# Shaping a minibinder for a DUF1905 protein

The surface that this binder covers is made largely of strands and loops, with exposed aromatic rings and several positively charged side chains. It belongs to a DUF1905 domain-containing protein from Microbacterium, and the binder is a helical miniprotein of 64 residues. All structures and binding effects described here are computed, and none has been measured.

Target sequence: MADPRLEVYRRDQVYPVRMIIEFDGDVFRWDAREDSAWFFTAVPPELSEEIREIPRPYRGFGSVRVRAQIGGSEWSTSIFPGSSGSYVLPLKKKVRDAESLVEGGPVSVRLEVLDG

Starting binder: MPNYTKSERKLLRLMERVIEVAPFMKPIVGPVMAKMENGETLSEAQVQNMIEQLQHILYIMKQQ

Co-folded model of the target and the binder:
């Protein structure tokens, strides 16, 4: 029985489950010490839950590797479990400078989840 | 003090380093350290996966 729809079904959707999310957030400083600056934005709670549900063989410490894009900047990094259950995305200096990201300011993020 | 393997000693050193340079990770890393201190064992595969994650975390944190 060579049903074309069955062939598409049996040819598993070419790729592993790939999750791409987009969200708006705020740049925030963690640790709040003036001589030490860690900058993040939080992945919204509902999207964080979806990412957390992706099956993985080893969770380790719960970090998730991603391909991130903000404006013209695109790079590979990880998101980390935050205290509120939302993942947090680190915003390295090169990206902050290139995209004019400032503490308390807005950011629009596209993430492709790579672990999974 | 439990007799740790080489891999377990490396994992412990990396966890200590991550807590020092990235305190926000302490609630996640600390419980694993405590379990190992209490003699709980991890498979070699789990240890290697955790080592790789901590090395990546340290790399990312150096870019802040």
């Amino acid at each position: 029985m060579a049903d074309p729809r069955l062939e598409v079904y049996r040819r598993d959707q070419v790729y592993p489950v790939r999750m791409i999310i987009e969200f708006d957030g705020d740049v925030f400083r963690w640790d709040a010490r003036e001589d030490s600056a860690w900058f993040f934005t939080a992945v919204p709670p509902e999207l964080s839950e979806e990412i957390r549900e992706i099956p993985r063989p080893y969770r380790g410490f719960g970090s998730v590797r991603v391909r991130a894009q903000i404006g013209g900047s695109e790079w590979s990094t990880s998101i980390f479990p935050g205290s509120s259950g939302s993942y947090v995305l680190p915003l390295k200096k090169k990206v902050r400078d290139a995209e004019s990201l400032v503490e308390g300011g807005p950011v629009s993020v596209r993430l492709e989840v790579l672990d999974g | 003090m439990p007799n740790y393997t080489k891999s377990e000693r490396k994992l412990l050193r990396l966890m200590e380093r991550v807590i020092e340079v990235a305190p926000f990770m302490k609630p996640i890393v600390g419980p694993v350290m405590a379990k190992m201190e209490n003699g709980e064992t991890l498979s070699e595969a789990q240890v290697q996966n955790m080592i790789e994650q901590l090395q990546h975390i340290l790399y990312i944190m150096k870019q802040q």

Each trial makes one substitution in the parent sequence, meaning the best binder found up to that point.

## 1. I57V

The binder's I57, in helix 3, rests against the target's F80. What happens when it is shortened to valine? Predicted binding is improved, and I57V enters the parent sequence. Valine still reaches F80, and binder L11 now meets target F61, so the smaller side chain may let the helices settle more comfortably.

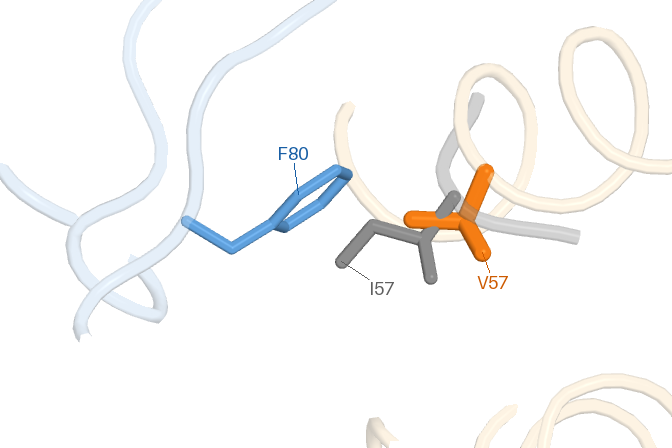
I57V beside target F80, with the old side chain in gray, the new one in orange and target residues in blue. Here and below, any dashes link polar atoms that lie close in one sampled model; only those that persist from model to model count as bonds in the text.

## 2. M50R

Can arginine stand in for the binder's M50, which lies in helix 3 against target G60 and F61? The substitution is predicted to be very harmful. R50 keeps F61 but loses G60, and binder A45 and N49 leave target Y58. A charged group probably fits poorly in the nonpolar packing around F61.

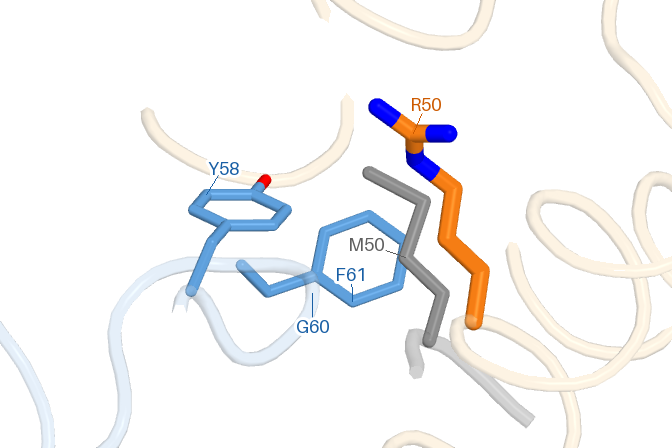
M50R with target Y58, G60 and F61.

## 3. I28W

In helix 2, the binder's I28 also touches target F61. How does tryptophan fare here? Predicted binding is greatly reduced. W28 lies against target P81 and hydrogen-bonds to its backbone, but gives up F61, which suggests that the new contacts cannot replace the old one.

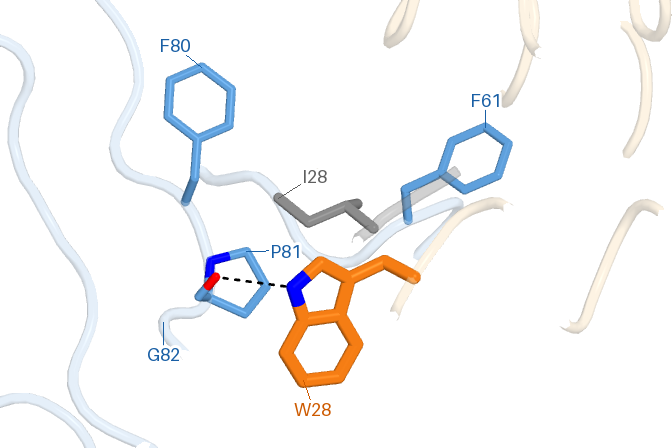
I28W with target F61, F80, P81 and G82.

## 4. I60H

The binder's I60, in helix 3, covers target T77, S78 and F80. What does histidine do in its place? It sharply reduces predicted binding. H60 only grazes target S76, and binder Q53 loses its hydrogen bond to the target's F61 backbone. A flat, polar ring seems unable to reproduce isoleucine's fit on this strand.

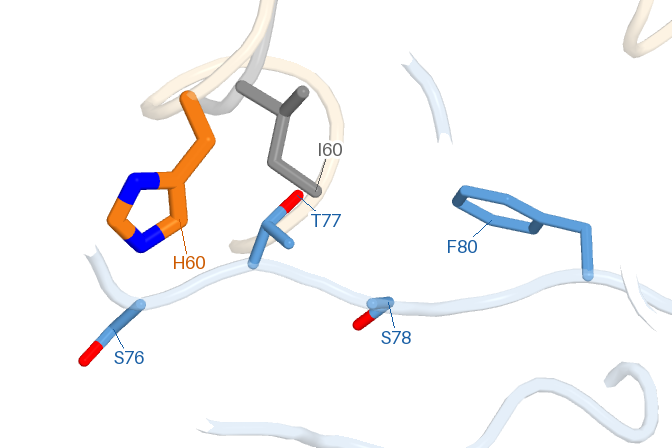
I60H with target S76, T77, S78 and F80.

## 5. A45L

Early in helix 3, the binder's A45 sits against target Y58. What if it grows into leucine? Predicted binding is reduced. L45 has no lasting contact with the target, perhaps because the space beside Y58 suits a methyl group better than a branched chain.

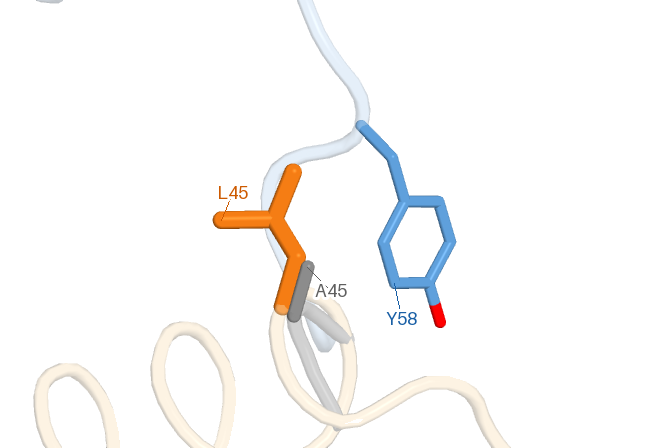
A45L with target Y58.

## 6. F24S

The binder's F24, in helix 2, nestles among target W30, W38, F40 and F80. What follows from exchanging it for serine? The change is predicted to be harmful. S24 retains only W30, and contacts gained along helix 3 apparently do not make up for emptying this aromatic cluster.

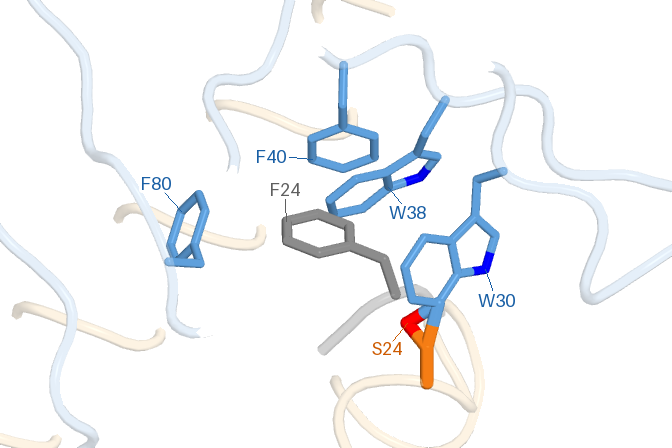
F24S with target W30, W38, F40 and F80.

## 7. P23M

Next door, the binder's P23 leans on target W30. Does methionine suit this spot? Predicted binding is reduced. M23 keeps W30 and adds target A32, but binder L11 and M15 lose target F61, and binder A22 loses target W38. Proline's rigidity may help position the neighboring helices.

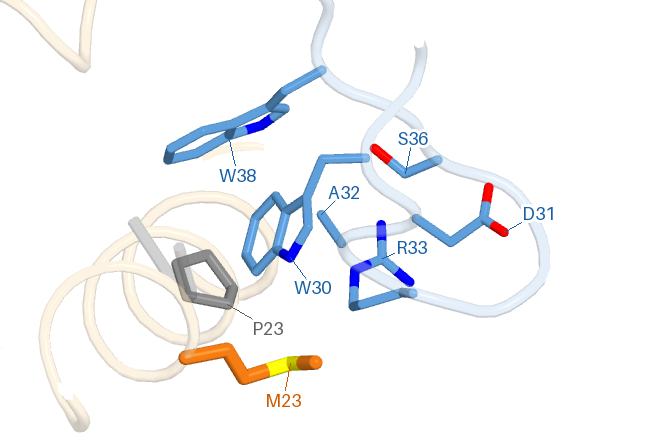
P23M with target W30, A32, R33 and W38.

## 8. Q63L

At the end of helix 3, the binder's Q63 just brushes target K92. What difference does leucine make? It is predicted to be very harmful. L63 finds no stable partner, and binder A22 loses target W38, but these small shifts do not explain so large an effect.

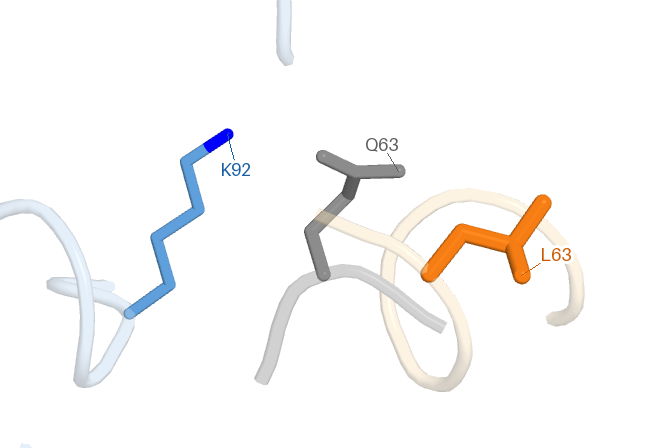
Q63L with target K92.

## 9. Q53Y

From helix 3, the binder's Q53 lies over target G60 and hydrogen-bonds to target S63 and the backbone of R59 and F61. Can tyrosine take over? Predicted binding is greatly reduced, and the binder can no longer be placed reliably on the target. A bulky phenol probably cannot reproduce the bonds that a compact amide makes with this loop.

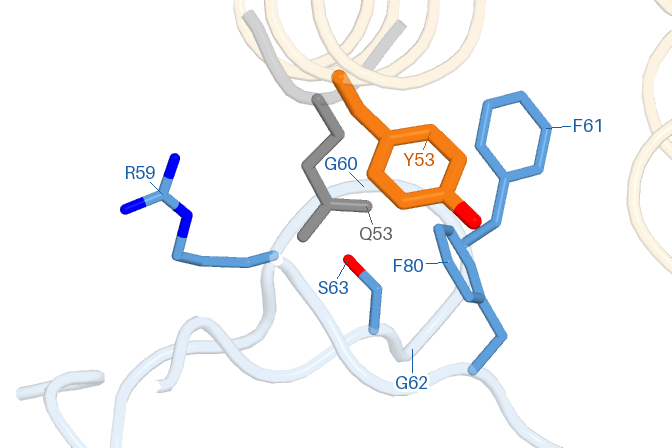
Q53Y with target R59, G60, F61 and S63.

## 10. F24Y

Tyrosine adds a single hydroxyl to the binder's F24, the ring that contacts target W30, W38, F40 and F80. How does the cluster respond? The substitution is predicted to be very harmful, and the bound arrangement becomes uncertain. The site plausibly lacks either room or a hydrogen-bond partner for the hydroxyl.

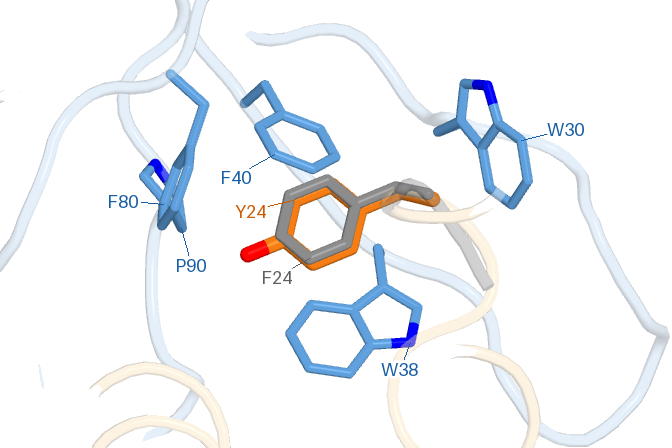
F24Y with target W30, W38, F40, F80 and P90.

## 11. M15W

The binder's M15 reaches from helix 1 to target F61. What comes of offering that ring a tryptophan? Predicted binding is strongly reduced. W15 makes no persistent target contact, and binder L11 also loses F61. The indole is probably too bulky for the space methionine occupies.

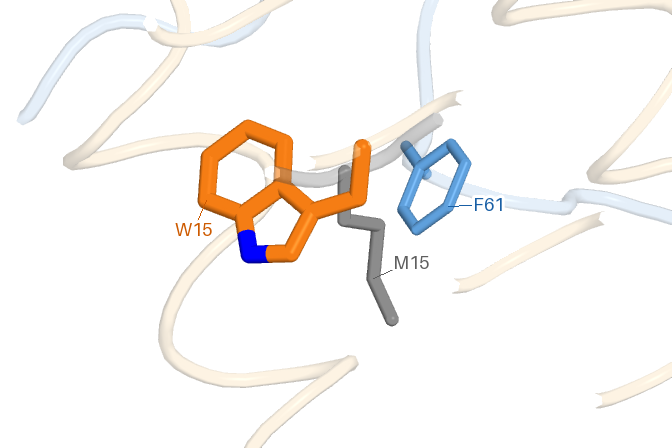
M15W with target F61.

## 12. L54H

Target F61 also meets the binder's L54, in helix 3. Will histidine serve there? Predicted binding is greatly reduced, with no dependable model of the complex. A likely cause is the polar ring disturbing the hydrophobic lining that receives F61.

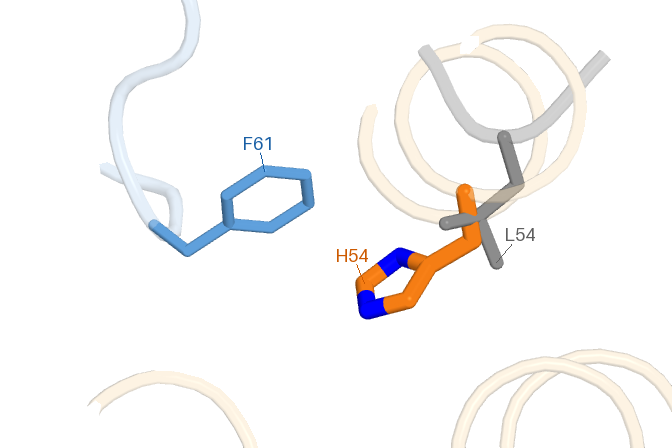
L54H with target F61.

## 13. I28Q

What happens if the binder's I28, in contact with target F61, becomes glutamine? This is predicted to be helpful, and I28Q joins I57V in the parent sequence. Q28 reaches target P81, as tryptophan does, yet also keeps F61. Elsewhere, the backbone of binder V21 gains a hydrogen bond to target W38. A slender, flexible side chain seems able to span F61 and P81 where a large ring cannot.

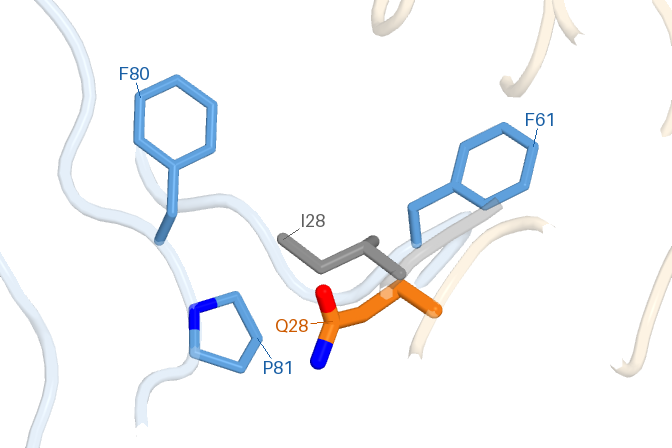
I28Q with target F61, F80 and P81.

## 14. M15F

Phenylalanine offers a smaller ring than tryptophan. How does it do in place of the binder's M15, against target F61? Predicted binding is greatly reduced. F15 touches F61, but binder L11 loses that contact, and the bond from binder V21 to target W38 disappears. Both aromatic results suggest that this position needs methionine's pliability.

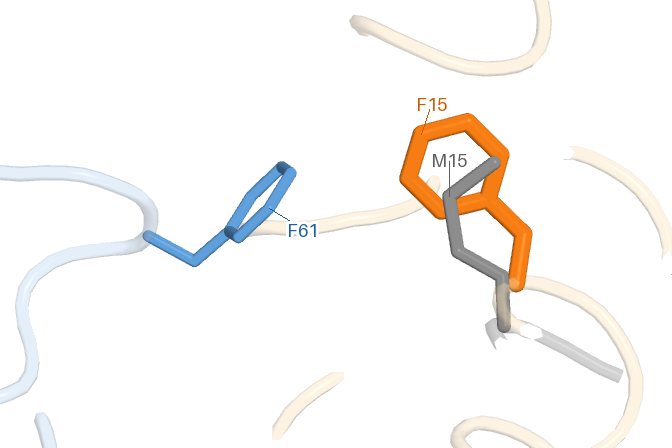
M15F with target F61.

## 15. A22S

In the loop after helix 1, the binder's A22 touches target W38. What is the effect of serine's added hydroxyl? It is predicted to be very harmful. S22 has no sustained target contact, and W38 also loses its links to binder V21 and I60. Alanine's small nonpolar face may help seat this loop.

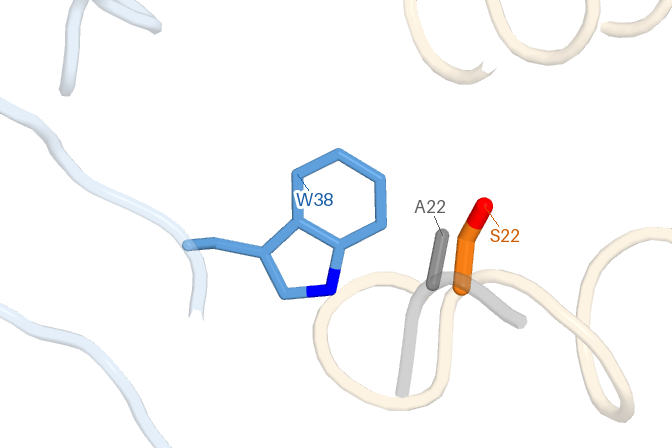
A22S with target W38.

## 16. H56R

The binder's H56, in helix 3, lies against target R65, T77 and S78, with hydrogen bonds to R65 and S78. How does arginine compare? Predicted binding is improved, so H56R is carried forward. R56 stays against R65 despite their like charges and loses both hydrogen bonds, so its own contacts do not explain the gain. The benefit may lie nearby: binder Q53 now bonds to the backbone of target S63, while binder V57 and I60 gain target W38 and S78, respectively.

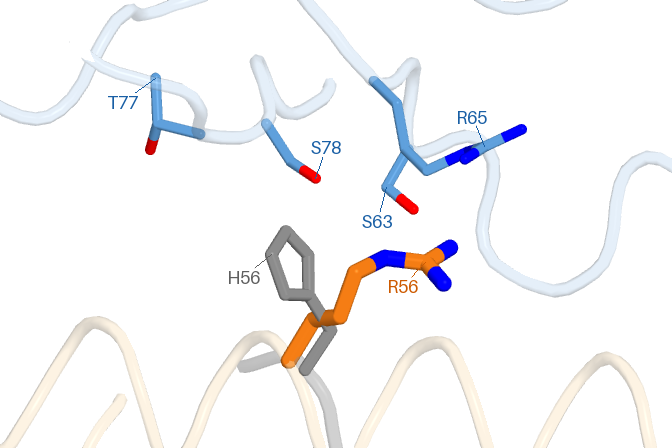
H56R with target S63, R65, T77 and S78.

## 17. M1S

The binder's M1, on the loop that starts the chain, has no regular contact with the target. Does a switch to serine matter? Predicted binding is essentially unchanged, and the parent sequence keeps methionine. S1 is equally uninvolved, and a new salt bridge between binder E20 and target R33 brings no evident advantage.

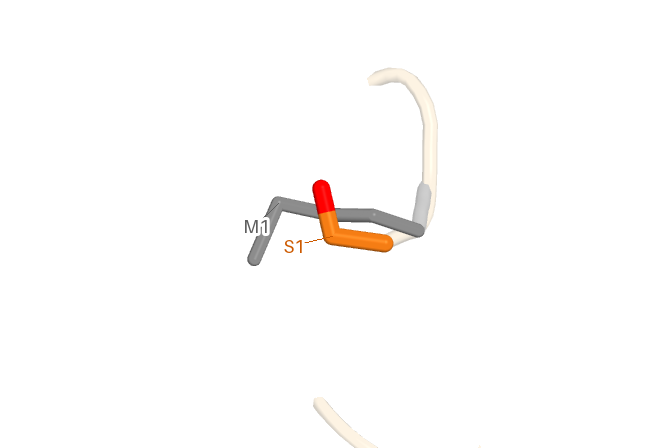
M1S, with no target residue near enough to be drawn.

## 18. F24H

Can histidine's ring replace that of the binder's F24 among target W30, W38, F40 and F80? The substitution is predicted to be harmful. H24 holds the first three but misses F80, and binder M25 loses target F61. The smaller, more polar ring probably fills the cluster less well.

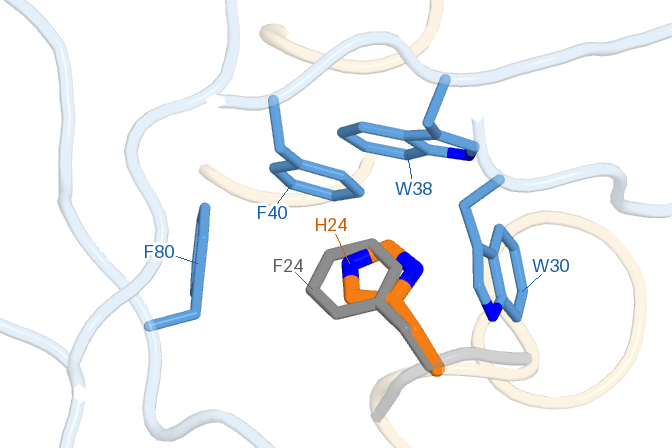
F24H with target W30, W38, F40 and F80.

## 19. N49W

The binder's N49, in helix 3, lies alongside target Y58. What does tryptophan bring to this pairing? Predicted binding is reduced. W49 still meets Y58, but binder L11 and M25 lose target F61, and binder M50 loses target G60. Accommodating the larger ring may shift the binder against the target's loop.

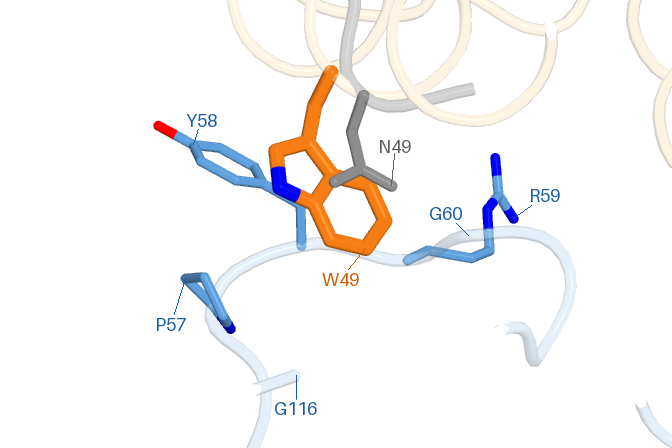
N49W with target P57, Y58, R59 and G60.

## The resulting design and what the target wants

The best design carries I57V, I28Q and H56R. Its predicted binding is greatly improved over the start, and its interface is modelled with confidence.

Final binder: MPNYTKSERKLLRLMERVIEVAPFMKPQVGPVMAKMENGETLSEAQVQNMIEQLQRVLYIMKQQ

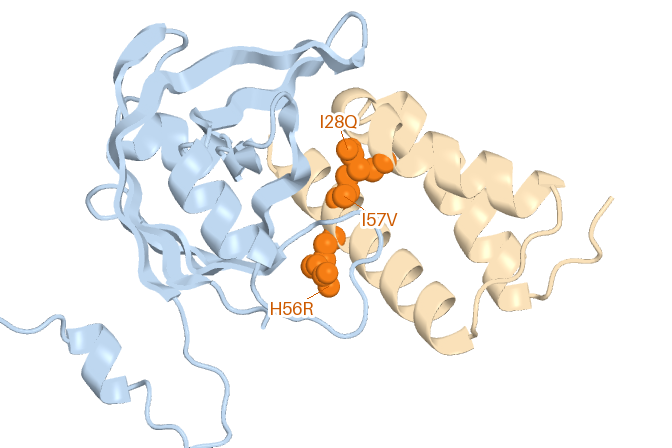
The final complex, with the target in pale blue, the binder in pale orange and the side chains that differ from the start as orange spheres.

The predictions favor a largely aliphatic pocket around target F61, formed by binder L11, M15, M25, V29, V32, M50 and L54. Glutamine at binder position 28 extends this contact to target P81. Aromatic bulk at 15 or 28, arginine at 50 and histidine at 54 are all strongly disfavored.

For the target's W30, W38, F40 and F80 cluster, they favor phenylalanine at binder position 24 over serine, histidine and especially tyrosine, with alanine at 22 and proline at 23 beside it.

Along the binder's helix 3, they favor glutamine at 53 to hydrogen-bond with the target's loop, valine at 57 and isoleucine at 60 to cover the strands, arginine at 56 and glutamine at 63. Positions 45 and 49, facing target Y58, do better with their compact side chains than with the larger ones tried. Across this surface, the predictions favor preserving the fit around the target's rings and avoiding extra hydrophobic bulk.